# Designing a minibinder against a heme-binding protein

Our target is a heme-binding protein from Bacillales.

Target sequence: MRKLGLQTAKKLIDGAEQEARRIGVPMVITVVDDGGNLVAAHRMDDALLASVDISLNKAWTAVALKMSTAQLASEASTDGELYGIHATNHGRVVIFGGGIPLHQNGRIVGAVGVSGGSVNEDVQVAEAAVRVYEQLEASCGDGDSPKGEHA

Starting binder: GADAEELAEQIAVLERWLQILEDFYPGIKEEDIYPIEIVIEYDDNAYSFPGSTGKEAYQAMKAELEELRAQ

Predicted starting complex, target first:
Amino acid sequence: MRKLGLQTAKKLIDGAEQEARRIGVPMVITVVDDGGNLVAAHRMDDALLASVDISLNKAWTAVALKMSTAQLASEASTDGELYGIHATNHGRVVIFGGGIPLHQNGRIVGAVGVSGGSVNEDVQVAEAAVRVYEQLEASCGDGDSPKGEHA
Amino acid sequence: GADAEELAEQIAVLERWLQILEDFYPGIKEEDIYPIEIVIEYDDNAYSFPGSTGKEAYQAMKAELEELRAQ
Repeated sequence: MRKLGLQTAKKLIDGAEQEARRIGVPMVITVVDDGGNLVAAHRMDDALLASVDISLNKAWTAVALKMSTAQLASEASTDGELYGIHATNHGRVVIFGGGIPLHQNGRIVGAVGVSGGSVNEDVQVAEAAVRVYEQLEASCGDGDSPKGEHA
Repeated sequence: GADAEELAEQIAVLERWLQILEDFYPGIKEEDIYPIEIVIEYDDNAYSFPGSTGKEAYQAMKAELEELRAQ
């Protein structure tokens, strides 16, 4: 299994950025590895200053809790079993959509976090990054070659 | 003016990212950790802060912040 590295993270961000531009919403897009550590980030012009922190913490939350922040949102509602989880970890846990874990062979290898628009727009842009990741995983499964073929 | 407001925003974005790196990656200043890249679009330009290590990316961002503050 490959650890999620910078070259993969940049491709995911490129896909998310293209979707954000298509829908006309400036975003901050952050990718973290399986330890929740920043690998790459992209702040689009005019994206909210607050989204620098929020995009990272959406990605961190998705790794740390092994679920999308949209799924966490339903469990963290006032009627949910995880009500109050957003107050743990010094407020780092984000309980609204836009953070999505990335899987390889059933294991989490990282996550993407997107912030800048409505929750639905953030999720839509994050899903674009996930689609790029899924395409890379599908093509990588036939040839696990060194990077010499793709510079 | 608009130029002063735009400069202040670029400074604030860089300051925020540098603070995040320092808060969450305490070895960033002194250790050769894995490569990272942060890209900041500003005023129709893109500013890339890559490095062969996270330390190099961090130092590039600090250098840019110092340059902007000197304006």

Every structure and outcome here is a computed prediction, and no affinity has been measured.

## Round 1: Y34D, E37Y, V39I

What the binder mutations Y34D, E37Y and V39I do to predicted binding is reduce it. Loop residue Y34 rests on target N37 and hydrogen-bonds to the backbone of target L38; aspartate trades both for a salt bridge with target K3. On the binder's first strand, Y37 keeps the backbone pairing but loses glutamate's salt bridge to target K10, while I39 behaves like valine. Either loss could matter, and we keep the starting design as our baseline.

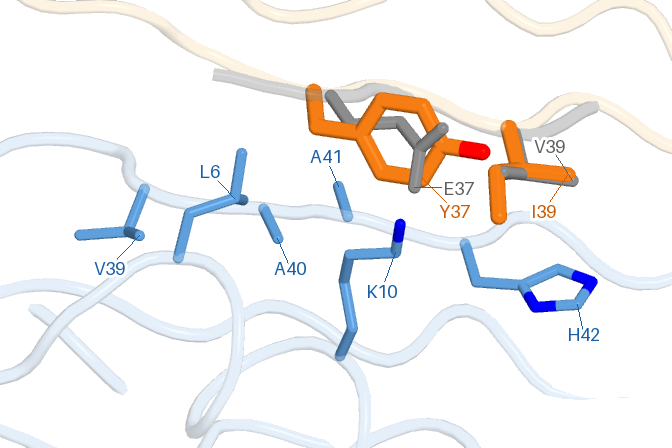
E37Y and V39I near target L6, K10 and H42, with old side chains gray, new ones orange and target residues blue. In every panel, a dashed line is a polar contact in that particular model; a bond that most other predictions lack is treated as absent in the text.

## Round 2: E37Y, I40F

Given E37Y and I40F, predicted binding drops sharply. The model cannot place this binder reliably, so we have no new contacts to read. Tyrosine again removes the charge facing target K10. I40 only grazes target R43, but a bulkier ring might disturb the strand. We keep neither.

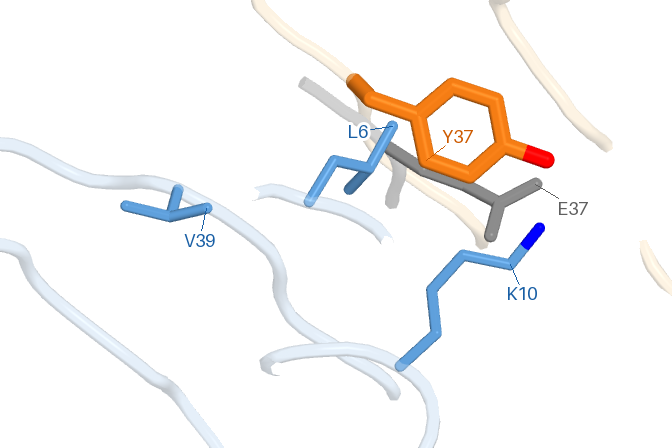
E37Y beside target L6, K10 and V39.

## Round 3: E9D, F24R

For this binder, E9D with F24R helps predicted binding. Both sit on the first helix, where the shorter D9 retains the salt bridge to target R43. F24 lies against target L56 and R92; arginine still covers L56 and adds a hydrogen bond to target N57. That bond may outweigh having a positive charge near R92, though we cannot separate the mutations. The pair enters the baseline.

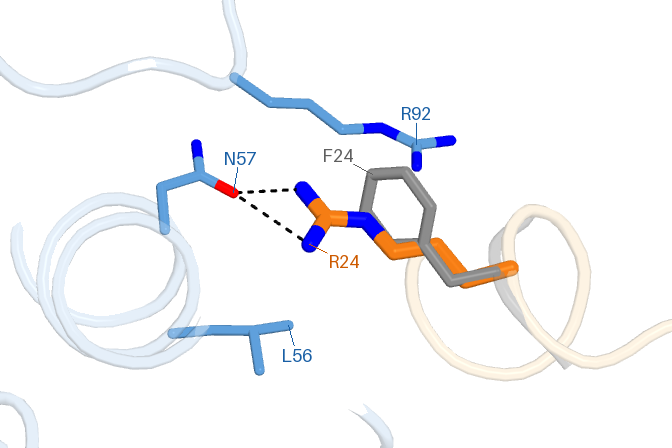
F24R among target L56, N57 and R92.

## Round 4: E37K, I38V

We now make E37K and I38V, and the predicted outcome is a steep decline. No trustworthy bound structure emerges. Lysine would put a positive charge where glutamate pairs with target K10, and valine would offer target L38 less hydrophobic surface. Both explanations are inferences, and the baseline stands.

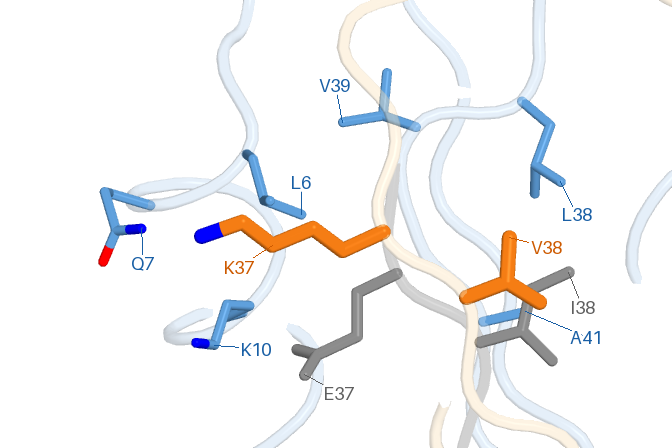
E37K and I38V, laid onto the earlier design's pose, near target L6, K10 and L38.

## Round 5: W17L, R24S, Y25N, Y34W

With W17L, R24S, Y25N and Y34W, binding probably deteriorates a great deal. Helix residue W17 spans target L38, A41 and V52, whereas leucine reaches only V52. S24 gives up target L56 and N57, and N25 loses tyrosine's hold on target L38. W34 does preserve the hydrogen bond to that residue's backbone. Shrinking several side chains together likely strips away too much packing, so we move on without them.

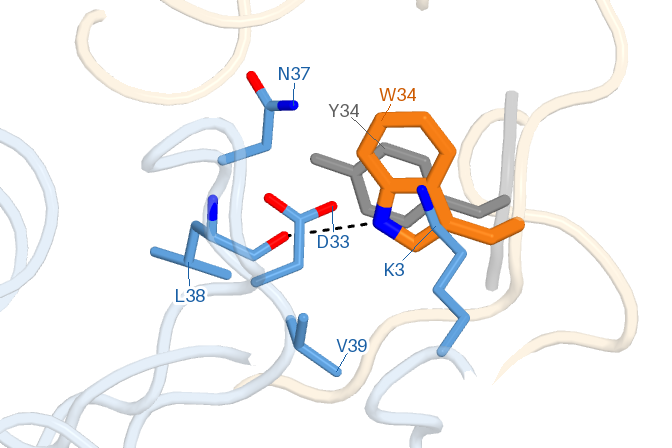
Y34W near target N37, L38 and V39.

## Round 6: P35W, E41D

With P35W and E41D, the predicted interaction suffers badly. Strand residue E41 forms a salt bridge with target R21, pairs with the backbone of target R43, and lies along target H42, M44 and D45. Of these partners, aspartate holds only H42. In the preceding loop, P35 skims the target, W35 finds no stable contact, and neighboring Y34 lets go of target L38. The baseline is unchanged.

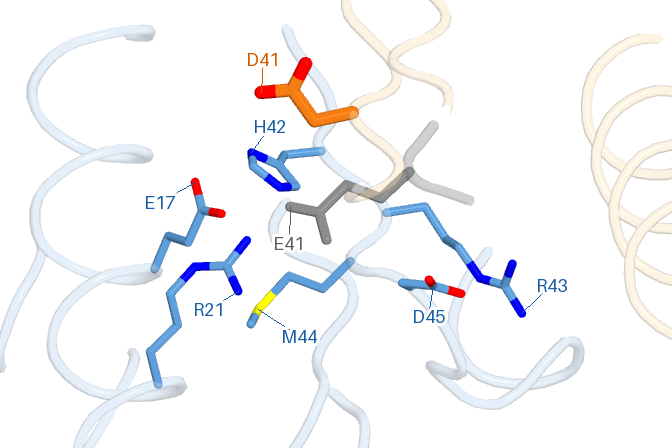
E41D with target R21, H42, R43, M44 and D45.

## Round 7: Y34W, P35K, E41D

What Y34W, P35K and E41D do to predicted binding is essentially nothing. D41 again lacks the bridge to target R21, but now keeps its backbone pairing and packing. W34 hydrogen-bonds to the backbone of target L38, and K35 hardly reaches the target. So aspartate can be tolerated, which suggests that the previous loss involves P35W or the combination. We stay with the baseline.

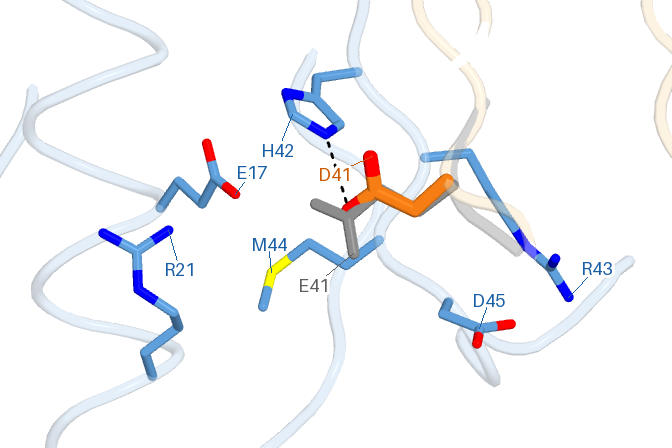
E41D near target E17, R21, H42 and R43.

## Round 8: R16E, Y42N, D44G

Given R16E, Y42N and D44G, predicted binding rises. Helix residue R16 has a salt bridge to target D53; glutamate puts a like charge there instead, while packing on target L49 and V52. However, binder R24 now bridges to D53. N42, like the tyrosine, only brushes target D45, while G44 makes a backbone hydrogen bond to it. Removing an acid from the loop near D45 may also help. All three are carried forward.

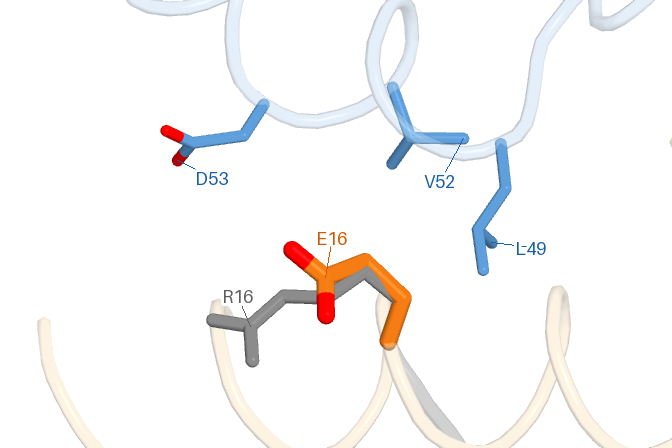
R16E beside target L49, V52 and D53.

## Round 9: W17F, Y34P, Q59E

For this binder, W17F, Y34P and Q59E together help predicted binding. F17 keeps an aromatic ring on target A41 and V52, and binder I20 gains contact with target L56. Yet residues 17, 25 and 34 all release target L38, and position 59, on the second helix, stays off the interface. The contacts do not readily explain the gain, but this becomes our baseline.

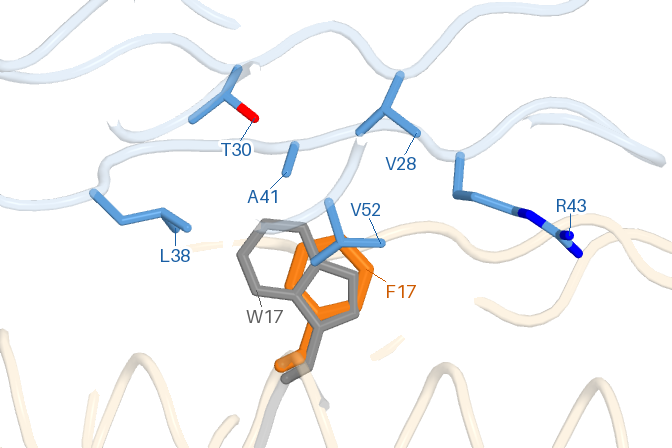
W17F among target V28, L38, A41, R43 and V52.

## Round 10: E16R, E41D, D43N

Next come E16R, E41D and D43N, and the predicted result is a large decline. Arginine leaves target V52 without recovering its old bridge to target D53. D41 retains only a backbone hydrogen bond to target R43, and N43 loses the one to target D45. Since the earlier designs accommodate R16, and one accommodates D41, the damage probably depends on context. We discard the set.

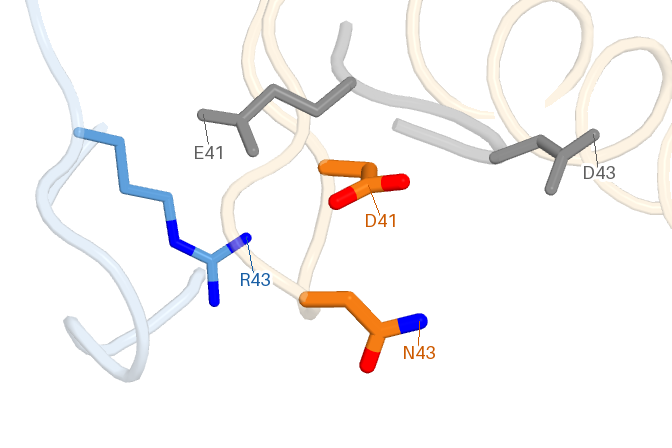
E41D and D43N near target R43, with the old binder laid onto the new pose.

## Round 11: A12N, F17Y, R24P

With A12N, F17Y and R24P, binding probably deteriorates severely. N12 still meets target L49, and Y17 still meets target A41 and V52, but each brings a polar group to a hydrophobic surface. P24 loses arginine's contacts with target N57 and R92, and proline, lacking a backbone NH, may distort the helix. Binder I20 also leaves target V52. None is retained.

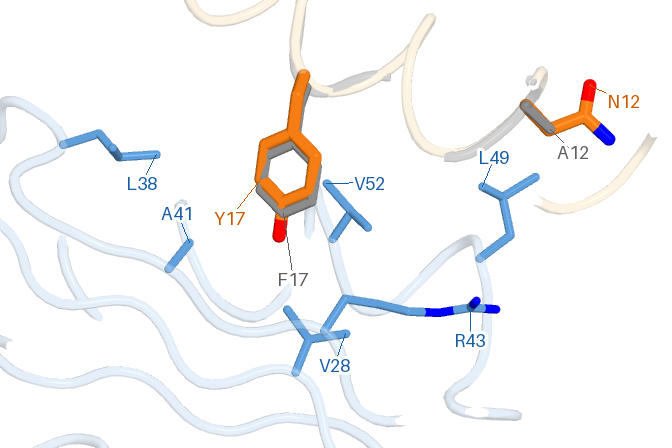
F17Y and A12N near target A41, L49 and V52.

## Round 12: A2E, D9E, R24N

With A2E, D9E and R24N, the predicted interaction is largely unaffected. Position 2 stays clear of the target, and either acid at position 9 bridges to target R43. N24 packs on target L56 and R92 and hydrogen-bonds to R92, in place of arginine's bond to target N57. That looks like an even trade, and the baseline holds.

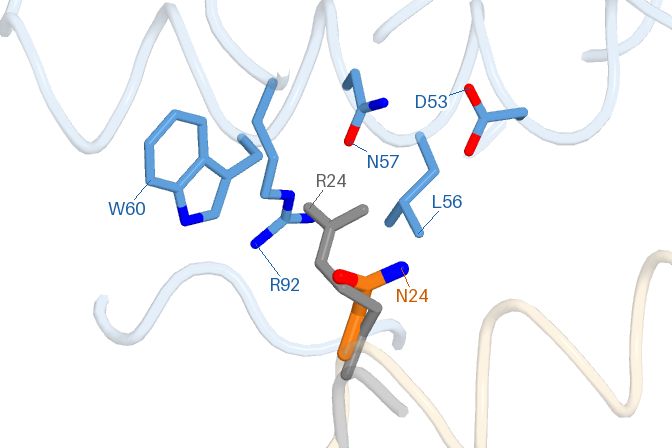
R24N among target L56, N57 and R92.

## Round 13: R24Y, N45K, S48E, P50S

What R24Y, N45K, S48E and P50S do to predicted binding is improve it. Y24 forgoes the bond to target N57 but lays an uncharged ring against target L56 and R92, removing a likely repulsion. Along the helix, F17 gains target R43 and L21 gains target L38. The other mutations lie in or just after the second strand, where only E48 grazes the target, at K10. Tyrosine is a plausible contributor, though it is not tested alone. We adopt all four.

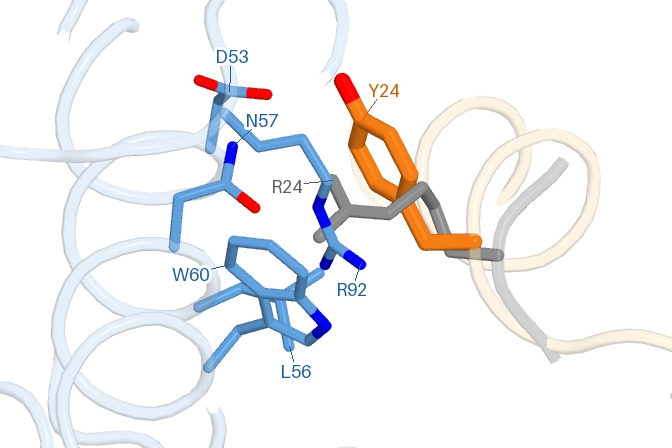
R24Y beside target L56, N57 and R92.

## Round 14: F17W, Y24R, V39I, N42Y

Given F17W, Y24R, V39I and N42Y, predicted binding drops. W17 exchanges target R43 for L38, which binder L21 no longer touches. R24 bonds to target D53 and N57 but returns a positive charge to the vicinity of R92. Contacts at positions 39 and 42 are unchanged. The new polar bonds apparently fail to offset the other changes, so we keep the baseline.

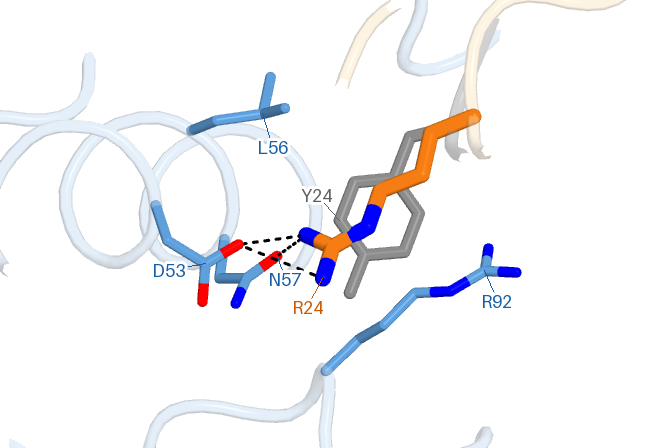
Y24R with target D53, L56, N57 and R92.

## Round 15: A12Q, V13I

For this binder, A12Q with V13I is predicted to be binding-neutral. The larger helix residues keep their partners, target L49 and R43 respectively. Binder D9 loses its bridge to R43 and E41 its bond to the backbone of target D45, with no evident net cost. The baseline stays.

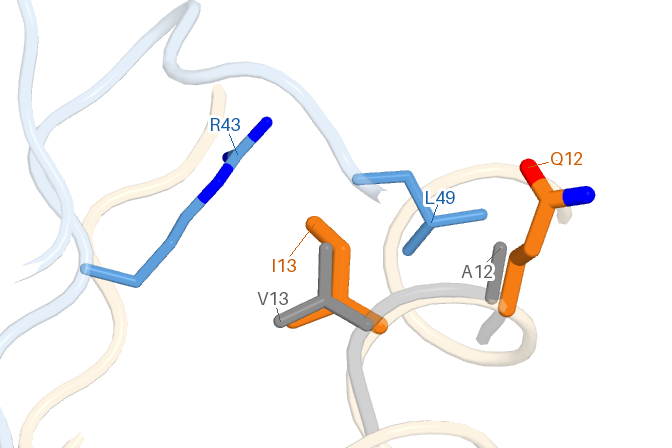
V13I and A12Q against target R43 and L49.

## Round 16: V13I, P26Q

We make V13I and P26Q, and the predicted outcome is a major decline. I13 again packs on target R43, and D9 again loses its bridge. Loop residue P26 merely brushes target N37, and glutamine makes no lasting contact. Meanwhile, binder I20 leaves target D53 and L21 leaves target L38. Because the previous round tolerates V13I, we suspect the lost proline, which may hold the loop in shape. Neither is kept.

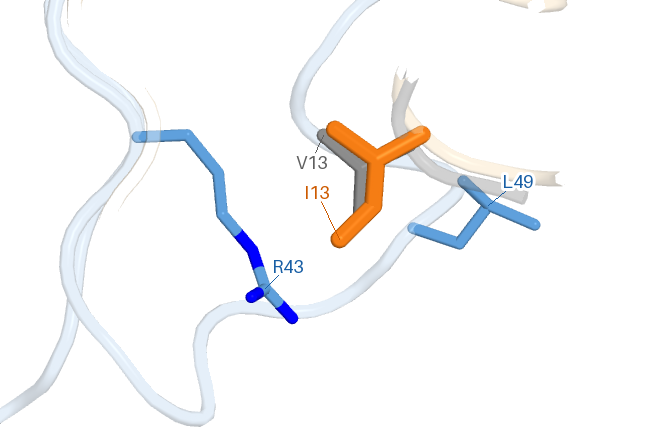
V13I near target R43 and L49.

## The resulting design

The best design is the baseline from round 13, combining the mutations of rounds 3, 8, 9 and 13. It is predicted to bind far better than the start, with a confidently modelled interface.

Final binder: GADAEELADQIAVLEEFLQILEDYYPGIKEEDIPPIEIVIENDGKAYEFSGSTGKEAYEAMKAELEELRAQ

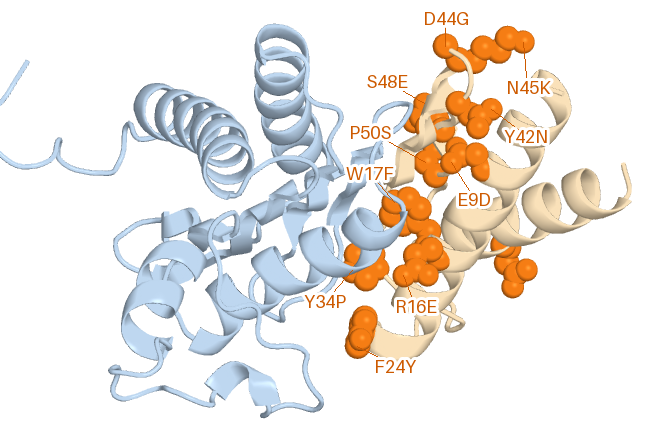
The whole final complex, with the target pale blue, the binder pale orange, and side chains that differ from the start as orange spheres.

## What this target wants

The predictions favor a binder strand whose residues 37, 39 and 41 pair with the backbone of target V39, A41 and R43. They favor glutamate at 37 facing target K10, and at 41 facing target R21, although aspartate at 41 is tolerated in one setting. Binder I36 and I38 supply hydrophobic cover for target L38, and the backbone of D43 and G44 meets target D45.

On the helix, they favor an acid at 9 near target R43, phenylalanine at 17 over target A41 and V52, and hydrophobic residues at 13, 20 and 21. Position 24 accepts several side chains that reach target L56 or R92, with tyrosine in the best design.

They argue against removing the acid at 37, shrinking the helix's large contact residues together, putting proline at 24 or tryptophan at 35, and replacing P26. Each warning comes from combined mutations, so it applies most firmly to the combinations we have seen.